# Designing a minibinder against a FeoA-like domain

A valine on one of the target's strands sits in the middle of this binding site, with a proline and an isoleucine nearby and several arginines around the rim. The target is a ferrous iron transporter FeoA-like domain-containing protein, and the binder is a helical miniprotein of 76 residues. Every structure and binding effect here is a computer prediction, plausible at best and never measured.

Target: MFITEMKEGQGGTIVSVLGGRMAVKRLADLGLTPGTQFKVLRKIRPYGPIEIEARGSNIVLGRGIALKIQIETK

Starting binder: SIKKEFRRLVLSFGDLLDFFRRLVKKGIKFSEELKKKYKKAENMIKNLPPSKESIKKLKKEQKEFFDLFAKEMNSQ

Predicted starting complex, target first:
Amino acid sequence: MFITEMKEGQGGTIVSVLGGRMAVKRLADLGLTPGTQFKVLRKIRPYGPIEIEARGSNIVLGRGIALKIQIETK
Amino acid sequence: SIKKEFRRLVLSFGDLLDFFRRLVKKGIKFSEELKKKYKKAENMIKNLPPSKESIKKLKKEQKEFFDLFAKEMNSQ
């Protein structure tokens, strides 16, 4: 399941990052790695950025990088 | 810690601003209030030092921008 398929208020855990080294580095710079727990706060529709809460911070993810995040729902 | 948190916030807010900029280039219309917030945010990212106070200001501005942007997108 991808983070872009989640609804506002839903929580999950990052399982893997697709898209190779650049995507992994970008997400790591944001503090997002496999095992990171998060909650979806807000989504800009249609197909816009997704705001999540992770590691005590609010993080905005562009759609392009968000499509590369595989998650497990709680 | 402060330096890393500041960078994360700049990257996060930057992604949001990039998306907004793309929609404007495609001709989508937004309020003058949102356009002013975009310009303010862009200036803050360019000029604010990595400090606790800057992080506070950027967090507030990101939230306000996101809220208004999402509201205007819902009205499109």

That valine is target V60, and the binder's first and third helices meet over it. Each variant is built on the incumbent, the best design up to that point, and compared with it.

## D15→Q

Q: What happens when the aspartate in the binder's first helix becomes a neutral amide?

A: Predicted affinity rises sharply. D15 forms a salt bridge with target R26, whereas Q15 lies against target V60, L61 and G62 and hydrogen-bonds to the G62 backbone. The longer side chain seems to gain more from this fit than the charge pair provided. This variant becomes the incumbent.

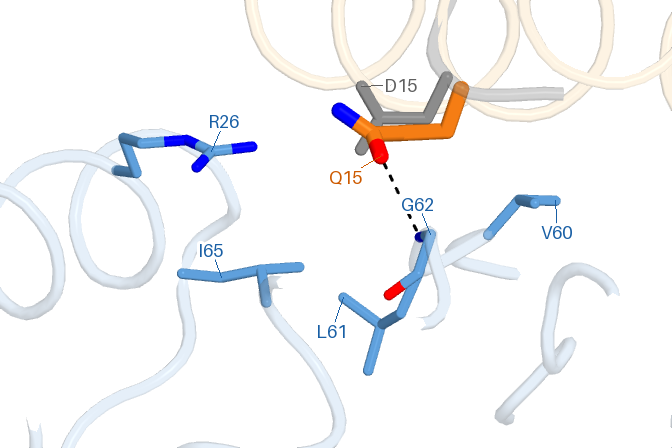
D15→Q near target R26, V60, L61 and G62, with the old side chain gray, the new one orange and target residues blue. In every panel, a dashed line is a polar contact in that particular model; only those that persist from model to model count as bonds in the text.

## Q15→L and F66→Y

Q: How does the binder fare with leucine at 15 and tyrosine at 66?

A: It ranks far lower, with no reliable binding pose. Leucine cannot make Q15's hydrogen bond, and tyrosine adds a hydroxyl where F66 rests against target R42, I44, E51 and V60. Either substitution, or both, could be responsible.

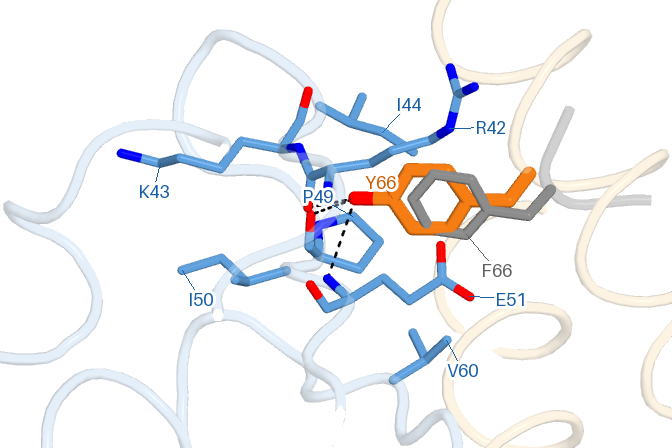
F66→Y among target R42, I44, E51 and V60.

## S12→Y

Q: What does a large aromatic do at binder position 12?

A: It is predicted to be very damaging, and the binder's placement becomes uncertain. S12 touches target I59 and hydrogen-bonds to the backbone of V60. So close to the strand, there is probably no room for a ring.

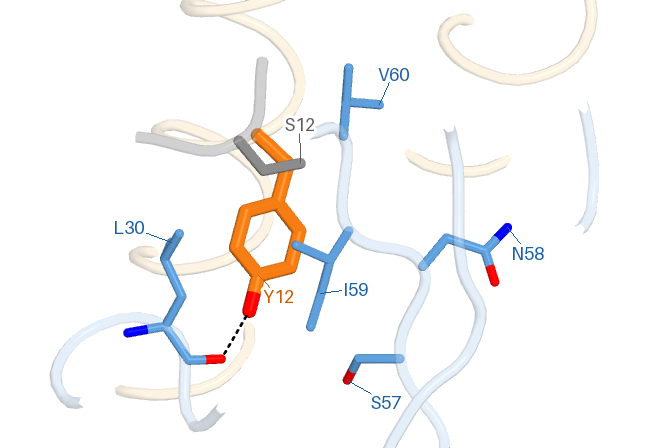
S12→Y beside target I59 and V60.

## R8→T

Q: What follows from replacing the binder arginine that lies near target R55?

A: The modelled interaction gets weaker. T8 removes the like-charge pairing, still touches target L30 and hydrogen-bonds to the backbone of target D29. However, binder L11 loses target L30 and binder Q15 loses target L61, which may outweigh those gains.

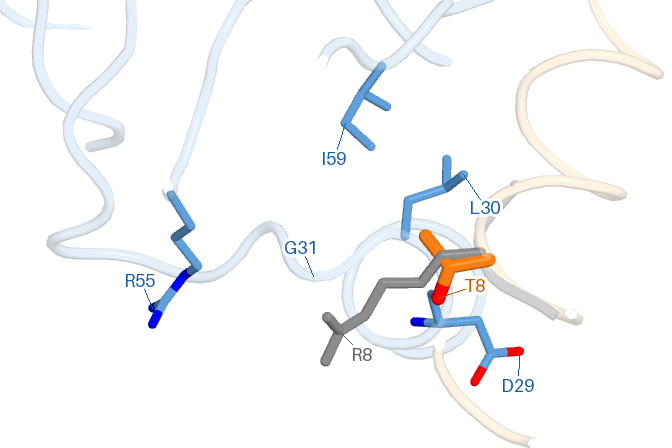
R8→T near target D29, L30 and R55.

## R7→P

Q: How does proline behave at position 7 of the binder's first helix?

A: It is predicted to be tolerated, but R7 stays. The arginine forms a salt bridge with target D29 while sitting near the positive target K25; proline makes no lasting contact. Attraction and repulsion may have roughly cancelled.

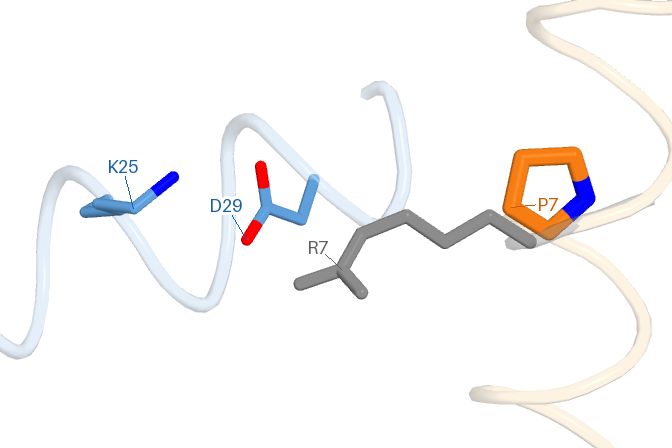
R7→P opposite target K25 and D29.

## Q62→M

Q: What if the glutamine in the binder's third helix becomes methionine?

A: Predicted affinity falls steeply. Both side chains touch target V60, but only glutamine hydrogen-bonds to the backbone of target N58. Contacts also shift along the first helix, with binder Q15 leaving V60, so the amide may help set the binder's position.

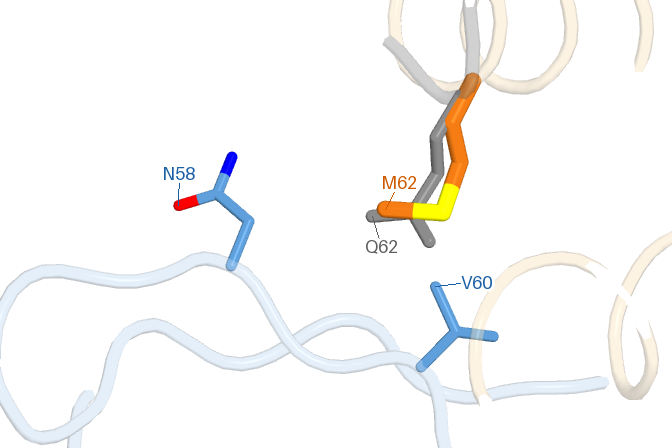
Q62→M beside target N58 and V60.

## F19→Q

Q: How does glutamine compare with the ring at binder position 19?

A: The variant ranks far lower and finds no dependable pose. F19 lies along target Y47, G48 and P49. Losing that contact could matter, but without a pose the cause stays open.

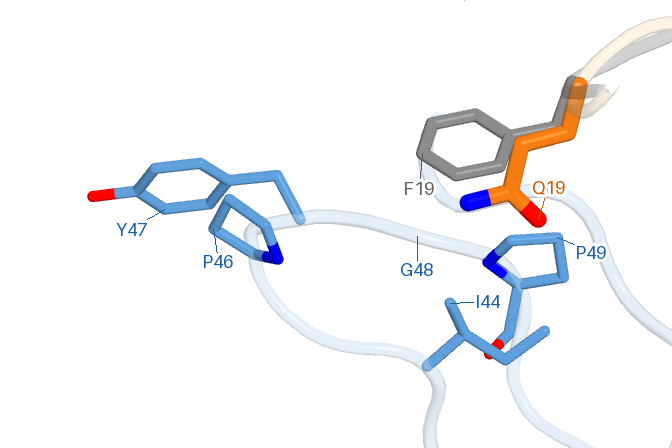
F19→Q near target Y47, G48 and P49, with the variant laid onto the earlier design's pose.

## L16→V

Q: What does a shorter hydrophobic residue do at binder position 16?

A: Predicted affinity holds level, and L16 is kept. In the incumbent, leucine only grazes target I44, P49 and V60, while valine settles against P49 and V60. Either size appears to suit this nonpolar patch.

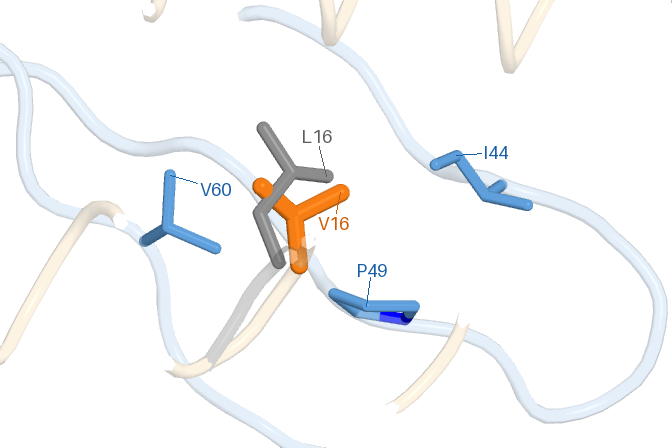
L16→V facing target I44, P49 and V60.

## R7→K

Q: Does it matter which positive residue occupies binder position 7?

A: The modelled interaction is essentially unchanged. Lysine reproduces both the salt bridge to target D29 and the closeness to target K25, as its charge would suggest. The incumbent stands.

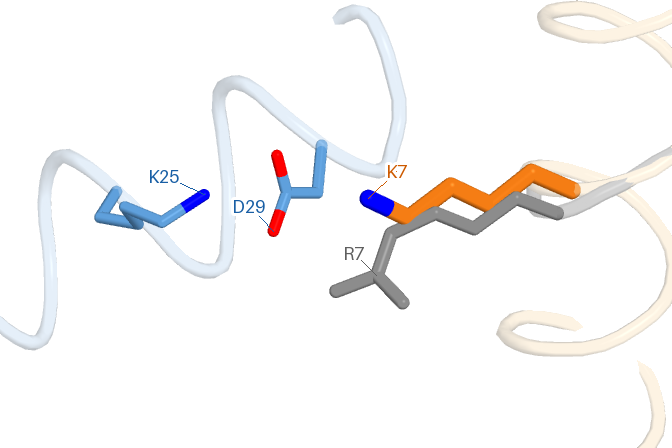
R7→K opposite target K25 and D29.

## F19→Y and F69→W

Q: What comes of enlarging two of the binder's aromatics together?

A: The pair is predicted to be highly damaging. Y19 hydrogen-bonds to the backbone of target Y47 and reaches target G62 and R63, but leaves target P49. W69 extends from target I44 onto G48 and P49. Meanwhile binder L11, S12 and Q15 each lose a contact. The added bulk may displace the first helix, though neither substitution can be singled out.

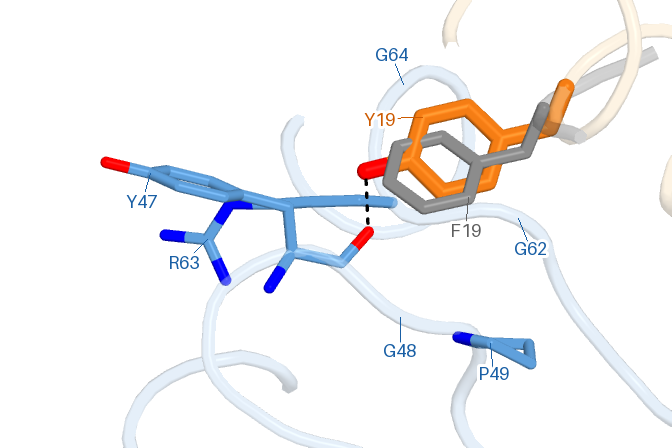
F19→Y near target Y47, G48, G62 and R63, with the old binder laid onto the new pose.

## S12→V

Q: How does a compact hydrophobic residue fare at binder position 12?

A: Predicted affinity drops heavily, and no trustworthy pose emerges. Valine is branched and lacks the hydroxyl that can bond to the target's V60 backbone. Taken with tyrosine, this suggests the position needs something both small and polar.

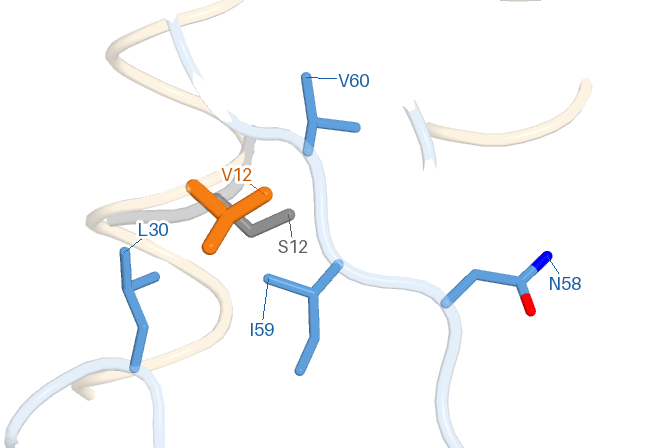
S12→V beside target I59 and V60, with the variant laid onto the earlier design's pose.

## F19→H

Q: What about a smaller, polar ring at binder position 19?

A: It ranks about level with the incumbent and is not adopted. H19 keeps target G48 and P49 while letting go of Y47, so touching that tyrosine seems optional here.

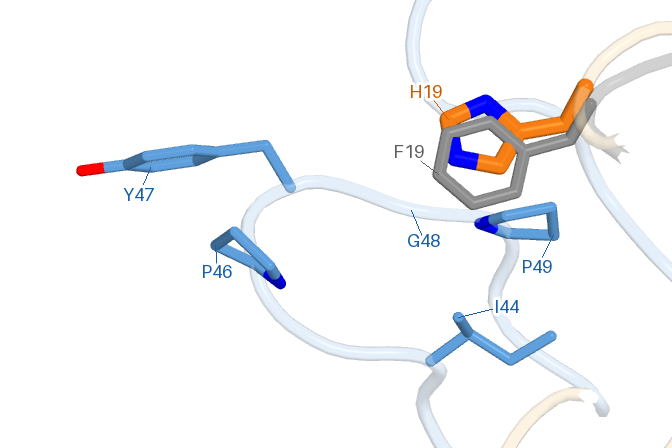
F19→H near target Y47, G48 and P49.

## F19→E

Q: What does a negative charge do at the same position?

A: The modelled interaction gets stronger, making this the new incumbent. E19 trades target Y47 and G48 for G62 while keeping P49, and binder F69 and A70 gain contact with target P49 and I44, respectively. Nearby target R63 may favor an acid, although no salt bridge appears. The contacts do not fully explain why glutamate and glutamine differ so much.

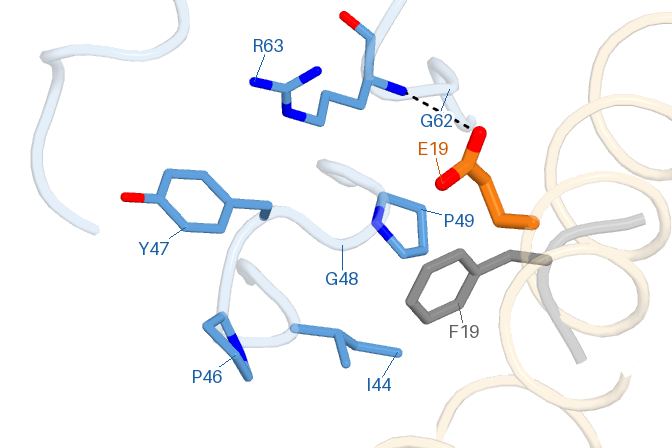
F19→E among target G48, P49, G62 and R63.

## A70→L

Q: What happens when an alanine in the binder's third helix grows to leucine?

A: Predicted affinity rises, and L70 is carried forward. Both residues touch target I44, but leucine presumably covers more of its hydrophobic side chain.

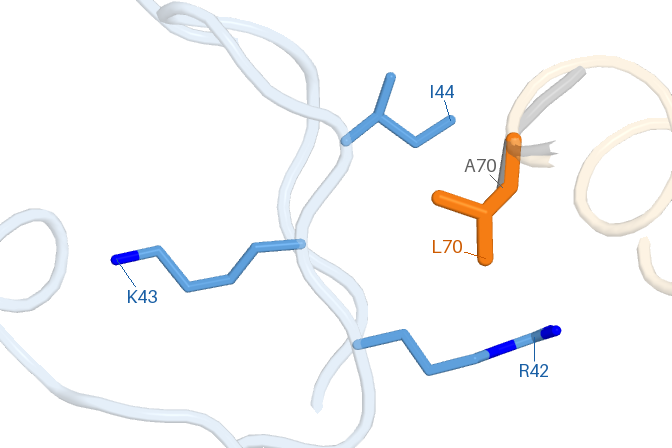
A70→L beside target I44.

## L11→A

Q: What is the effect of trimming binder L11?

A: The substitution is predicted to be tolerated, though L11 stays. Alanine keeps target L30 but loses target D29, and binder R7 loses its salt bridge there. Binder Q15 now reaches L30, perhaps compensating.

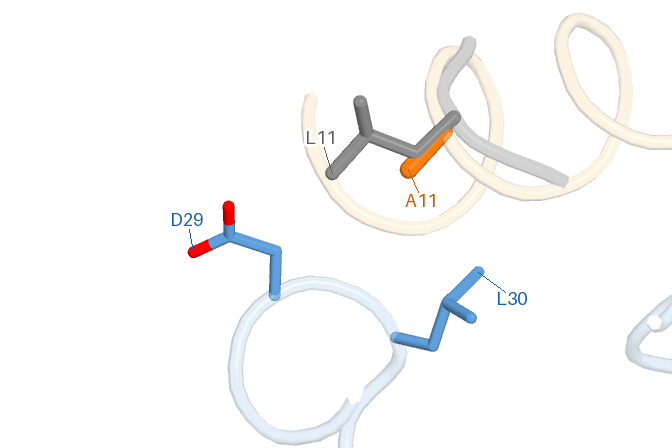
L11→A facing target D29 and L30.

## L70→F

Q: How does phenylalanine fare at binder position 70?

A: It ranks lower. F70 spreads beyond target I44 onto R42 and K43. The wider contact brings no benefit, possibly because a large nonpolar ring suits those charged neighbors poorly.

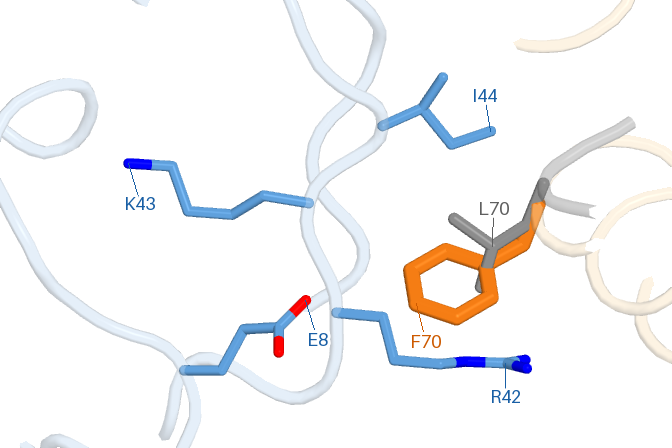
L70→F near target R42, K43 and I44.

## L70→H

Q: And how does histidine fare there?

A: Predicted affinity barely moves, so leucine remains. Like L70, H70 touches only target I44, suggesting that moderate size matters more than strict hydrophobicity.

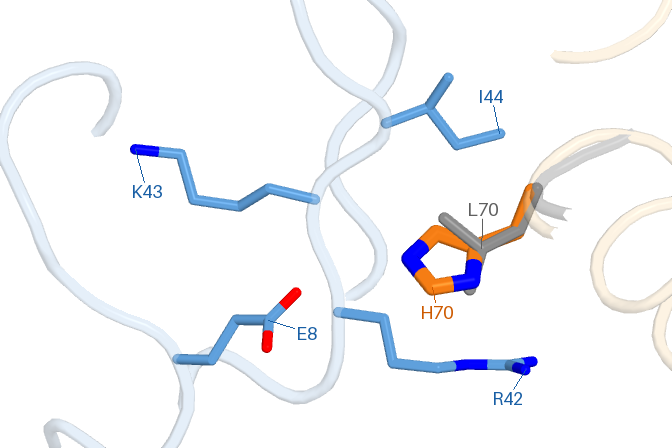
L70→H near target R42, K43 and I44.

## L9→V and L23→F

Q: What comes of changing two first-helix leucines that make no regular contact with the target?

A: The pair is predicted to be advantageous, and both are kept. V9 stays off the interface, while F23 reaches target G48, whose lack of a side chain can let a ring approach. Binder F66 gains target P49, and binder E19 loses a hydrogen bond to the target's R63 backbone. The new ring contact is a plausible cause, but neither substitution is tested alone.

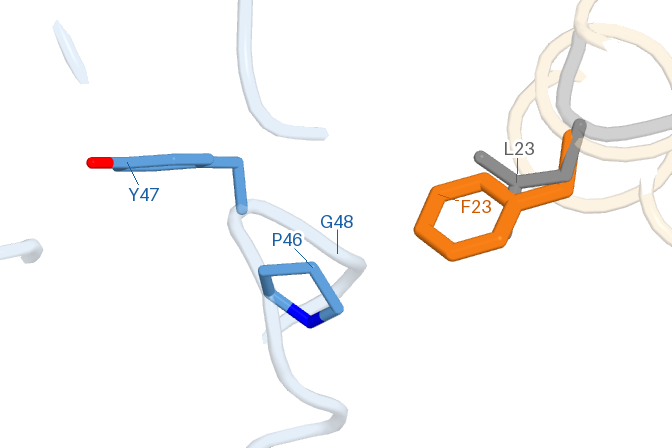
L23→F near target P46, Y47 and G48.

## The final design

The best design overall carries L9→V, D15→Q, F19→E, L23→F and A70→L. It ranks far higher than the starting binder, and its interface is predicted with confidence.

Final binder: SIKKEFRRVVLSFGQLLDEFRRFVKKGIKFSEELKKKYKKAENMIKNLPPSKESIKKLKKEQKEFFDLFLKEMNSQ

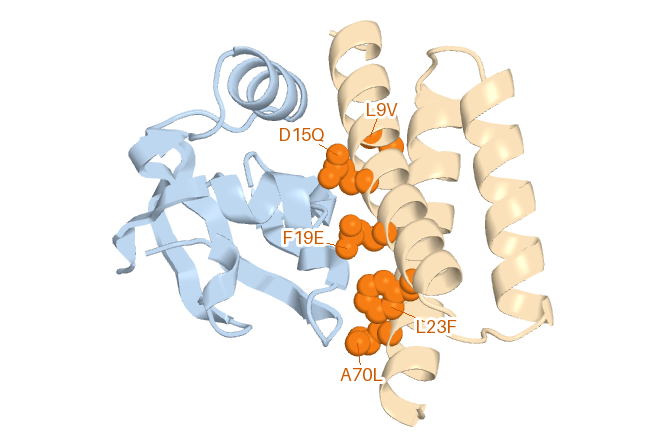
The final complex, with the target pale blue, the binder pale orange and the side chains that differ from the start as orange spheres.

## What this target wants

The predictions favor polar side chains that can hydrogen-bond to the target's backbone around V60. Serine at binder position 12 bonds to V60 itself, and glutamine at 15 to target G62. Glutamine is also preferred at binder position 62, where it can reach the backbone of target N58.

Beside these, the favored design covers target I44, P49 and V60 with binder L16, F66, F69, L70 and M73. Position 70 does best with a medium-sized residue such as leucine or histidine. Glutamate is the best residue tried at 19, and F23, introduced together with V9, extends the interface to target G48. Binder positions 7, 11 and 16 allow some variation.

The predictions argue against tyrosine or valine at binder position 12, methionine at 62, glutamine at 19, threonine at 8 and phenylalanine at 70. They also disfavor L15 with Y66, and Y19 with W69, as pairs. Salt bridges to target R26 and D29 appear dispensable, while a close fit along the V60 strand seems worth protecting.